A nanobody against an HTH arsR-type domain-containing protein

The target was an HTH arsR-type domain-containing protein from Actinomycetota.

Target sequence: MPDTTPEELVAVAEVGPVQEVLQAIADPVRLEMVRRLAAAPDLTVRCSALYDDIGKSTASHHFKVLRESGLTERLSIEGQPHQRLRLSAVGERYPGLLDTVIQALDD

Starting nanobody, numbered sequentially rather than by an antibody scheme: EVQLVESGGGLVQPGRSLTLSCAASGSKIEYYAMGWYRQAPGKQRELVAAIGLESTNYADSVKGRFTISRDNAKNSIYLQMNSLRPEDTALYYCARLAIGGFEADYWGQGTQVTVSS

Backbone model:
């Protein structure tokens, strides 16, 4: 389901200042969401596959924080909501940042 | 260091099956997409199958015959190859994929699969 309301257009935000990006992934739930997105070759995962033990409204809050920092975008595939990691956009502003974070988790 | 070790290759007749295995060390494969590639004599290396968090991808030439799987607890991936054909003859490589796409960061040494009558 594509959503083109003014709110959804704002939700495709520019990649924020480094403090905002780091704050967005400092939360362990959001960091795990980013890790799961990075483990998909197309960087895209169904929203329901990005969380386990939290409620839908709590997950939606986390999705919003990630979107507003510019780390992710929301899209619809075959009628199902998905999140996609904006690896290229983040890499343009902060080369290597997300790669380094994921590799550090692998330690 | 990241190491990927393939096994299970061999010589088989057309129509038979093989299972390839790849054991990883020095990296948690759960954190990455993983793949099998192959290189036939005189050809470029090509993606055969990839596995991510929830999805699998296959080259058109192997769809319906090959199945990629992973076991995160054993830090391993597998390729079940059914209905093998002579054109499947190749050196098969396990790969850890770079974040974002189907390009490999790390390669195994490869295991040879030869299909001939």
């Amino acid at each position: 389901m594509p959503d083109t309301t003014p709110e959804e257009l704002v939700a495709v935000a520019e990649v924020g200042p480094v403090q905002e990006v780091l704050q967005a992934i400092a939360d362990p739930v959001r960091l795990e969401m980013v890790r799961r997105l990075a483990a998909a070759p197309d960087l895209t995962v169904r929203c329901s596959a990005l969380y386990d033990d939290i409620g839908k409204s709590t997950a939606s809050h986390h999705f919003k924080v990630l979107r507003e920092s510019g780390l992710t975008e929301r899209l619809s595939i075959e009628g199902q909501p998905h999140q996609r990691l904006r690896l290229s956009a983040v890499g343009e502003r902060y080369p290597g940042l997300l790669d380094t974070v994921i590799q550090a988790l692998d330690d | 260091e990241v190491q990927l070790v393939e096994s299970g290759g061999g010589l088989v007749q057309p129509g038979r099956s093989l299972t390839l295995s790849c054991a990883a060390s020095g990296s948690k494969i759960e954190y990455y997409a993983m793949g099998w590639y192959r290189q036939a004599p005189g050809k470029q290396r090509e993606l055969v199958a990839a596995i991510g968090l929830e999805s699998t991808n296959y080259a058109d030439s192997v769809k319906g015959r090959f199945t990629i799987s992973r076991d995160n607890a054993k830090n391993s991936i597998y390729l079940q190859m059914n209905s093998l054909r002579p054109e499947d003859t190749a050196l098969y490589y396990c790969a850890r994929l770079a974040i974002g796409g189907f390009e490999a960061d790390y390669w195994g040494q490869g295991t040879q699969v030869t299909v001939s009558s």

None of these binders was made or assayed; all structures and effects on binding are predictions.

Round 1. The mutation K28R, in CDR1, ranked lower than the starting design, which remained the current lead. Both lysine and arginine hydrogen-bonded to target D106 through their backbone, so the new side chain added no contact. Nearby, binder E30 lost its salt bridge with target R35, which may have contributed to the decline.

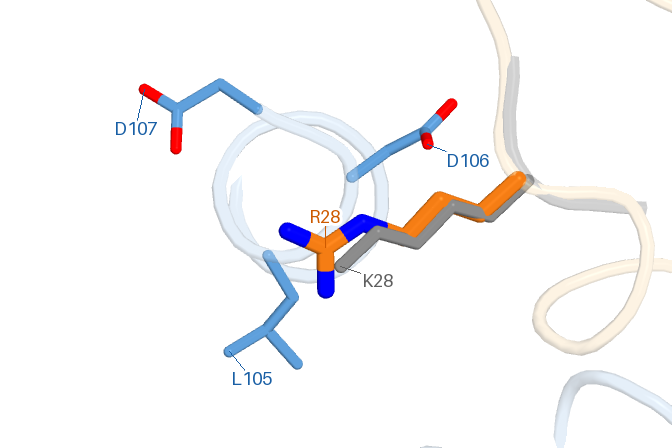
K28R near target L105, D106 and D107, with the old side chain in gray, the new one in orange and target residues in blue. The close-ups each come from a single predicted structure, whose polar contacts are dashed; the text counts only contacts that most of the models share.

Round 2. F102Y, in CDR3, was predicted to improve binding, and the variant became the current lead. Tyrosine rested against target P41 as phenylalanine had, preserving a favorable pairing of an aromatic ring with proline. The added hydroxyl made no identified bond, so the contacts did not explain the gain.

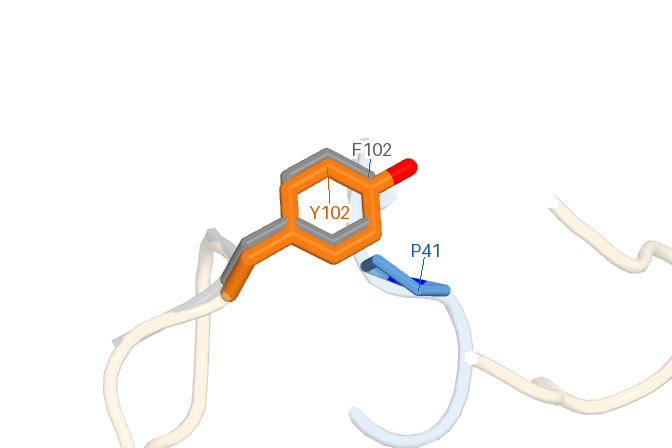
F102Y beside target P41.

Round 3. With E54T in CDR2, the modelled interaction became far weaker. Glutamate had formed a salt bridge with target R46 and lain against target A49, whereas the threonine variant could not be placed reliably on the target. A short, neutral side chain probably lacked the reach and charge that suited this site.

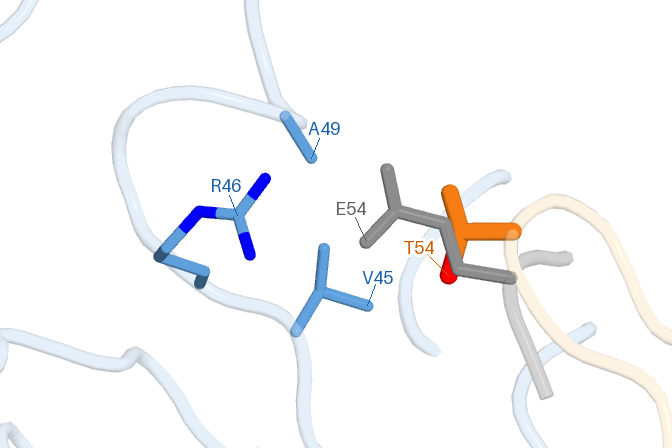
E54T with target V45, R46 and A49.

Round 4. G52S, also in CDR2, gave a much poorer predicted binder. Glycine had only grazed target A39 and P41, yet with serine the model found no dependable binding arrangement. There may have been no room for a side chain, or the loop may have needed a backbone shape that glycine adopts more easily.

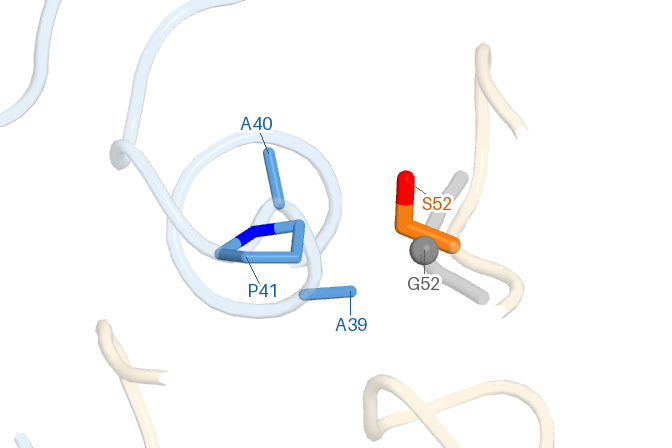
G52S alongside target A39, A40 and P41.

Round 5. The CDR3 mutation G100D made the nanobody far less likely to bind, by the model. Glycine had been in light contact with target P41, L43 and L87, and the placement of the aspartate variant was uncertain. These nonpolar neighbors would probably crowd a carboxylate while offering nothing to replace its surrounding water.

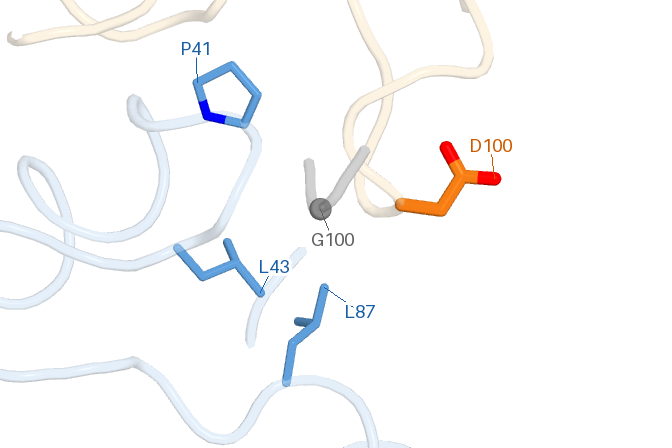
G100D overlaid on the earlier design's pose, near target P41, L43 and L87.

Round 6. Y102D, in CDR3, ranked far below the current lead. The tyrosine ring had lain against target P41, and no trustworthy complex emerged once it was gone. Small, charged aspartate was presumably a poor substitute for a broad surface facing proline.

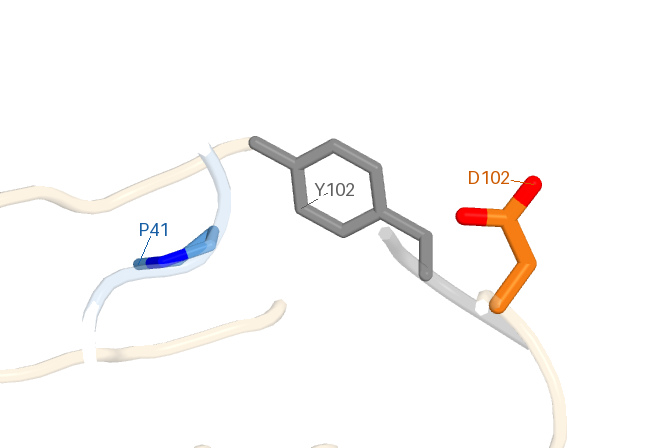
Y102D next to target P41.

Round 7. In CDR1, Y32L was predicted to impair binding severely. Tyrosine had both pressed against target D106 and hydrogen-bonded to it, while the leucine variant had no well-defined position on the target. Leucine offers neither a flat ring nor a hydroxyl, and either loss could have mattered.

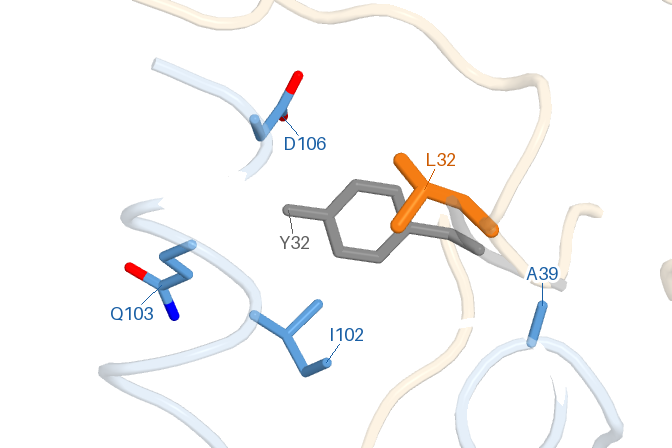
Y32L superimposed on the earlier design's pose, with target A39, I102, Q103 and D106.

Round 8. Y102M, in CDR3, greatly weakened the modelled interaction. With methionine in place of the ring that had met target P41, the binding geometry was left in doubt. Since methionine is nonpolar, the result suggested that hydrophobicity alone was insufficient here and that ring shape counted.

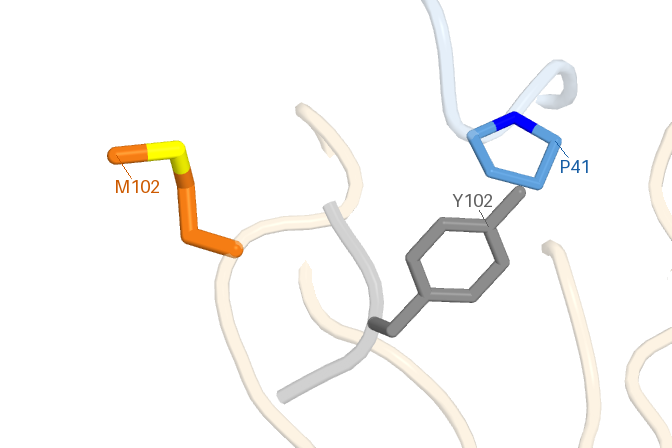
Y102M and target P41.

Round 9. The CDR1 mutation Y31F produced a better predicted binder and joined F102Y in the current lead. Phenylalanine sat against target R35, L105 and D106, just as tyrosine had. The tyrosine hydroxyl had shown no hydrogen bond to the target, so removing it may have spared the cost of partly burying an unpaired polar group.

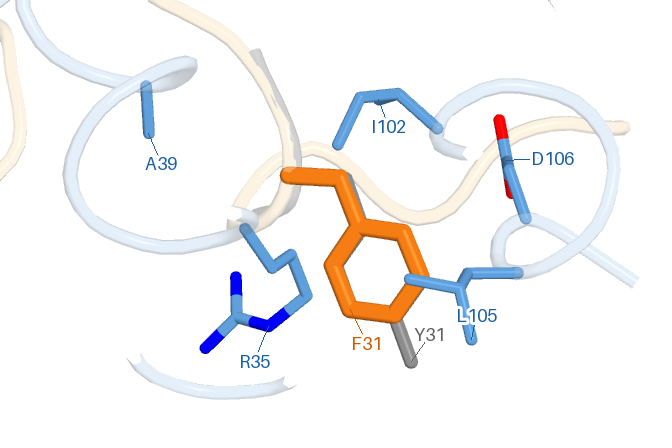
Y31F among target R35, A39, I102, L105 and D106.

Round 10. Y102W, in CDR3, ranked much lower than the current lead. Tryptophan kept the contact with target P41, but binder E30 lost its salt bridge to target R35, and the backbones of binder L53 and target A39 no longer shared a hydrogen bond. The larger double ring may have shifted the nanobody enough to disturb both other loops.

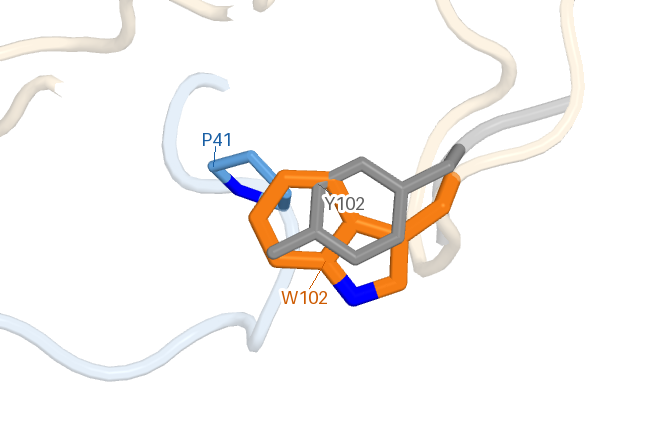
Y102W shown with target P41.

Round 11. By the model, A33T in CDR1 made binding much less likely. Threonine retained alanine's contact with target P41 and added a hydrogen bond to the backbone of target A39. However, binder I99 came away from target L87, and binder G101 lost its backbone hydrogen bond with target P41. The branched side chain seemed to gain a local bond at the expense of the fit of CDR3.

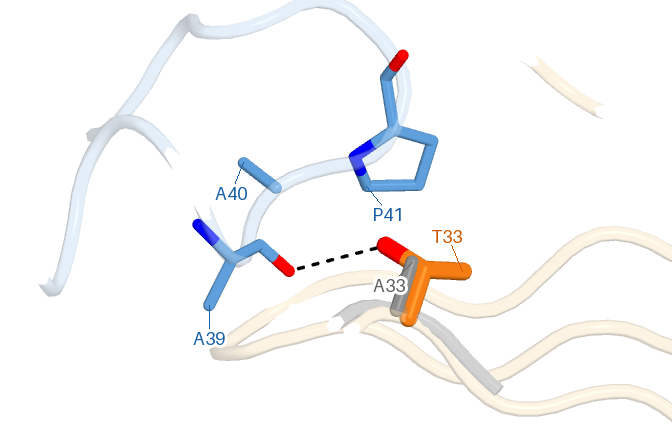
A33T near target A39, A40 and P41.

Round 12. R96Y, at the base of CDR3, was a far poorer predicted binder. In the current lead, arginine formed a salt bridge with target D106; with tyrosine, the model could not settle on a complex. The loss of a positive charge opposite that aspartate was a plausible cause.

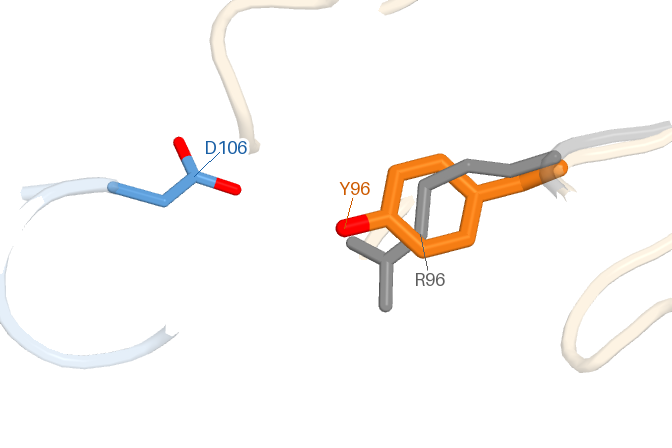
R96Y laid onto the earlier design's pose, beside target D106.

Round 13. The modelled interaction weakened sharply with Y32E in CDR1. Tyrosine had lain against target I102 and D106 and hydrogen-bonded to the latter, whereas the variant lacked a reliable placement. Glutamate removed the ring and would probably also have been repelled by the target aspartate.

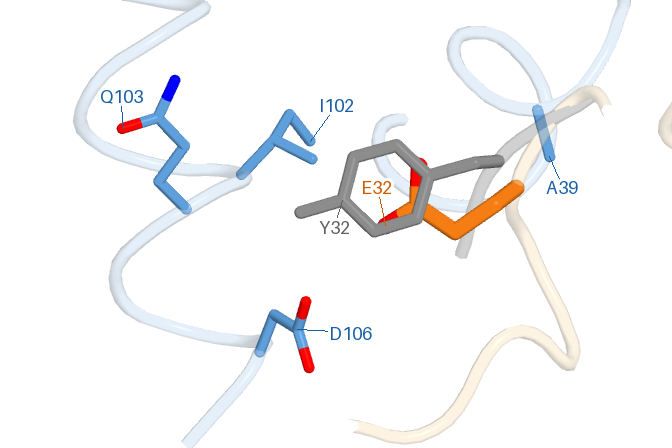
Y32E overlaid on the earlier design's pose, among target A39, I102, Q103 and D106.

Round 14. Y32H, at the same position, ranked far lower than the current lead. The model gave no convincing complex to replace the one in which tyrosine met target I102 and D106. Histidine is aromatic and can donate a hydrogen bond, but it is shorter. Together with leucine and glutamate, it suggested that the site needed tyrosine's combination of ring, length and hydroxyl.

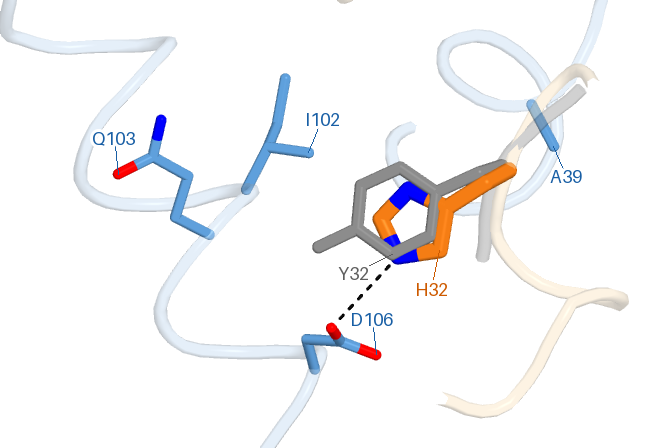
Y32H with target A39, I102, Q103 and D106.

Round 15. S55I, in CDR2, was predicted to impair binding greatly. Serine had brushed target P41, while isoleucine made only a glancing contact with target D42. The backbone hydrogen bond between binder L53 and target A39 also disappeared, suggesting that the bulky side chain displaced the loop without finding a nonpolar partner.

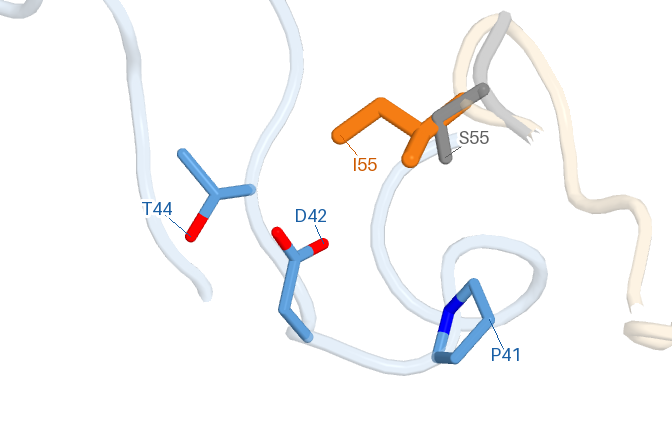
S55I near target P41, D42 and T44.

Round 16. The CDR1 mutation E30D left predicted binding essentially unchanged and was not carried forward. Aspartate kept the backbone hydrogen bond to target R35 but lost the salt bridge, probably because it is one carbon shorter. That bridge therefore appeared dispensable, which made its loss a doubtful explanation for round 1.

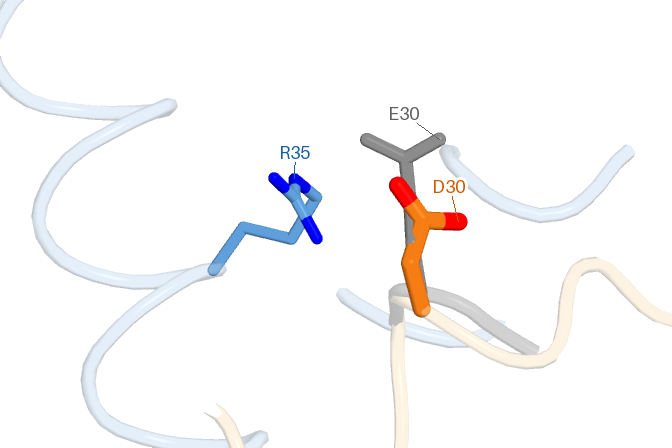
E30D beside target R35.

Round 17. With L53T in CDR2, the modelled interaction grew stronger, and the mutation was kept. Threonine preserved leucine's contacts with target R36 and V45 and its backbone hydrogen bond with target A39. It also met target A40 and hydrogen-bonded to the backbone of target R36. The smaller, polar residue probably suited a site where nonpolar surface adjoined an accessible backbone group.

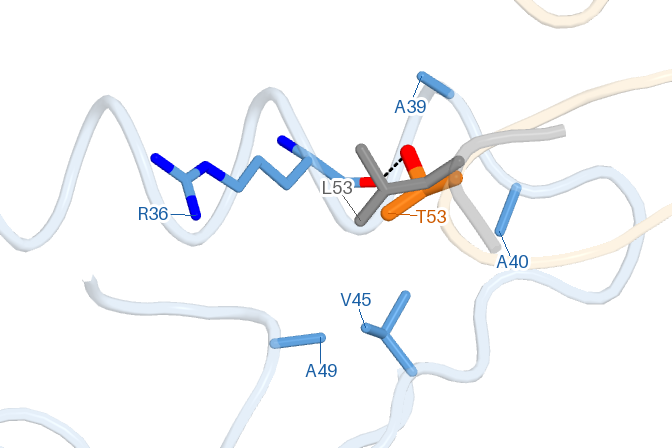
L53T among target R36, A39, A40, V45 and A49.

The best design overall combined Y31F, L53T and F102Y. It ranked far higher than the starting nanobody, and its interface was predicted with confidence.

Final sequence: EVQLVESGGGLVQPGRSLTLSCAASGSKIEFYAMGWYRQAPGKQRELVAAIGTESTNYADSVKGRFTISRDNAKNSIYLQMNSLRPEDTALYYCARLAIGGYEADYWGQGTQVTVSS

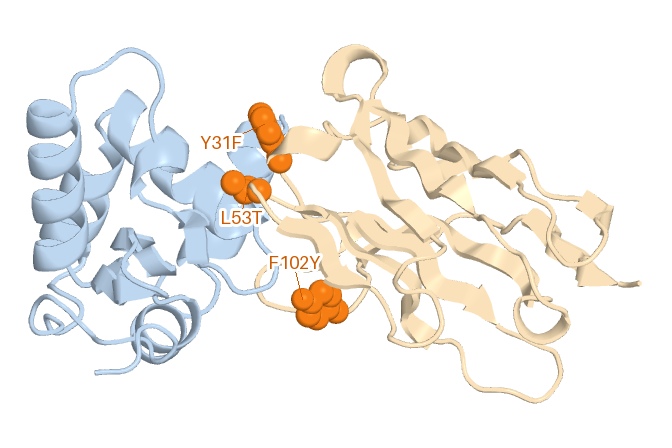
The whole final complex, with the target in pale blue, the binder in pale orange and the side chains that differ from the start as orange spheres.

The predictions favored a binder that engaged two main features of the target: the helical surface around D106 and the stretch from A39 to P41. Target D106 drew hydrogen bonds from binder S27, Y32 and the backbone of K28, along with a salt bridge from binder R96. Tyrosine at binder position 32 and arginine at 96 were strongly preferred to the alternatives tried. At 31, a plain phenyl ring was preferred against target R35, L105 and D106.

Around target P41, the model favored a six-membered aromatic ring at binder position 102, with tyrosine best, and small residues at binder A33, G52, S55 and G100. Their size probably allowed the close approach needed for backbone hydrogen bonds from binder T53 to target A39 and from binder G101 to target P41. Threonine at 53 combined packing with a further hydrogen bond. Binder I99 supplied nonpolar contact with target A38, L87 and I102, although it was never varied. Glutamate was preferred to threonine at binder position 54, but its salt bridge with target R46 was absent from the final complex, so charge may not have been the whole reason.

The predictions disfavored added bulk at the binder's small positions, a nonaromatic or oversized residue at 102, and removal of the side chains at 32 and 96 that bonded to target D106. Lysine was preferred to arginine at 28, while either acidic residue served at 30. A new hydrogen bond accompanied a predicted gain only where the surrounding fit was largely preserved.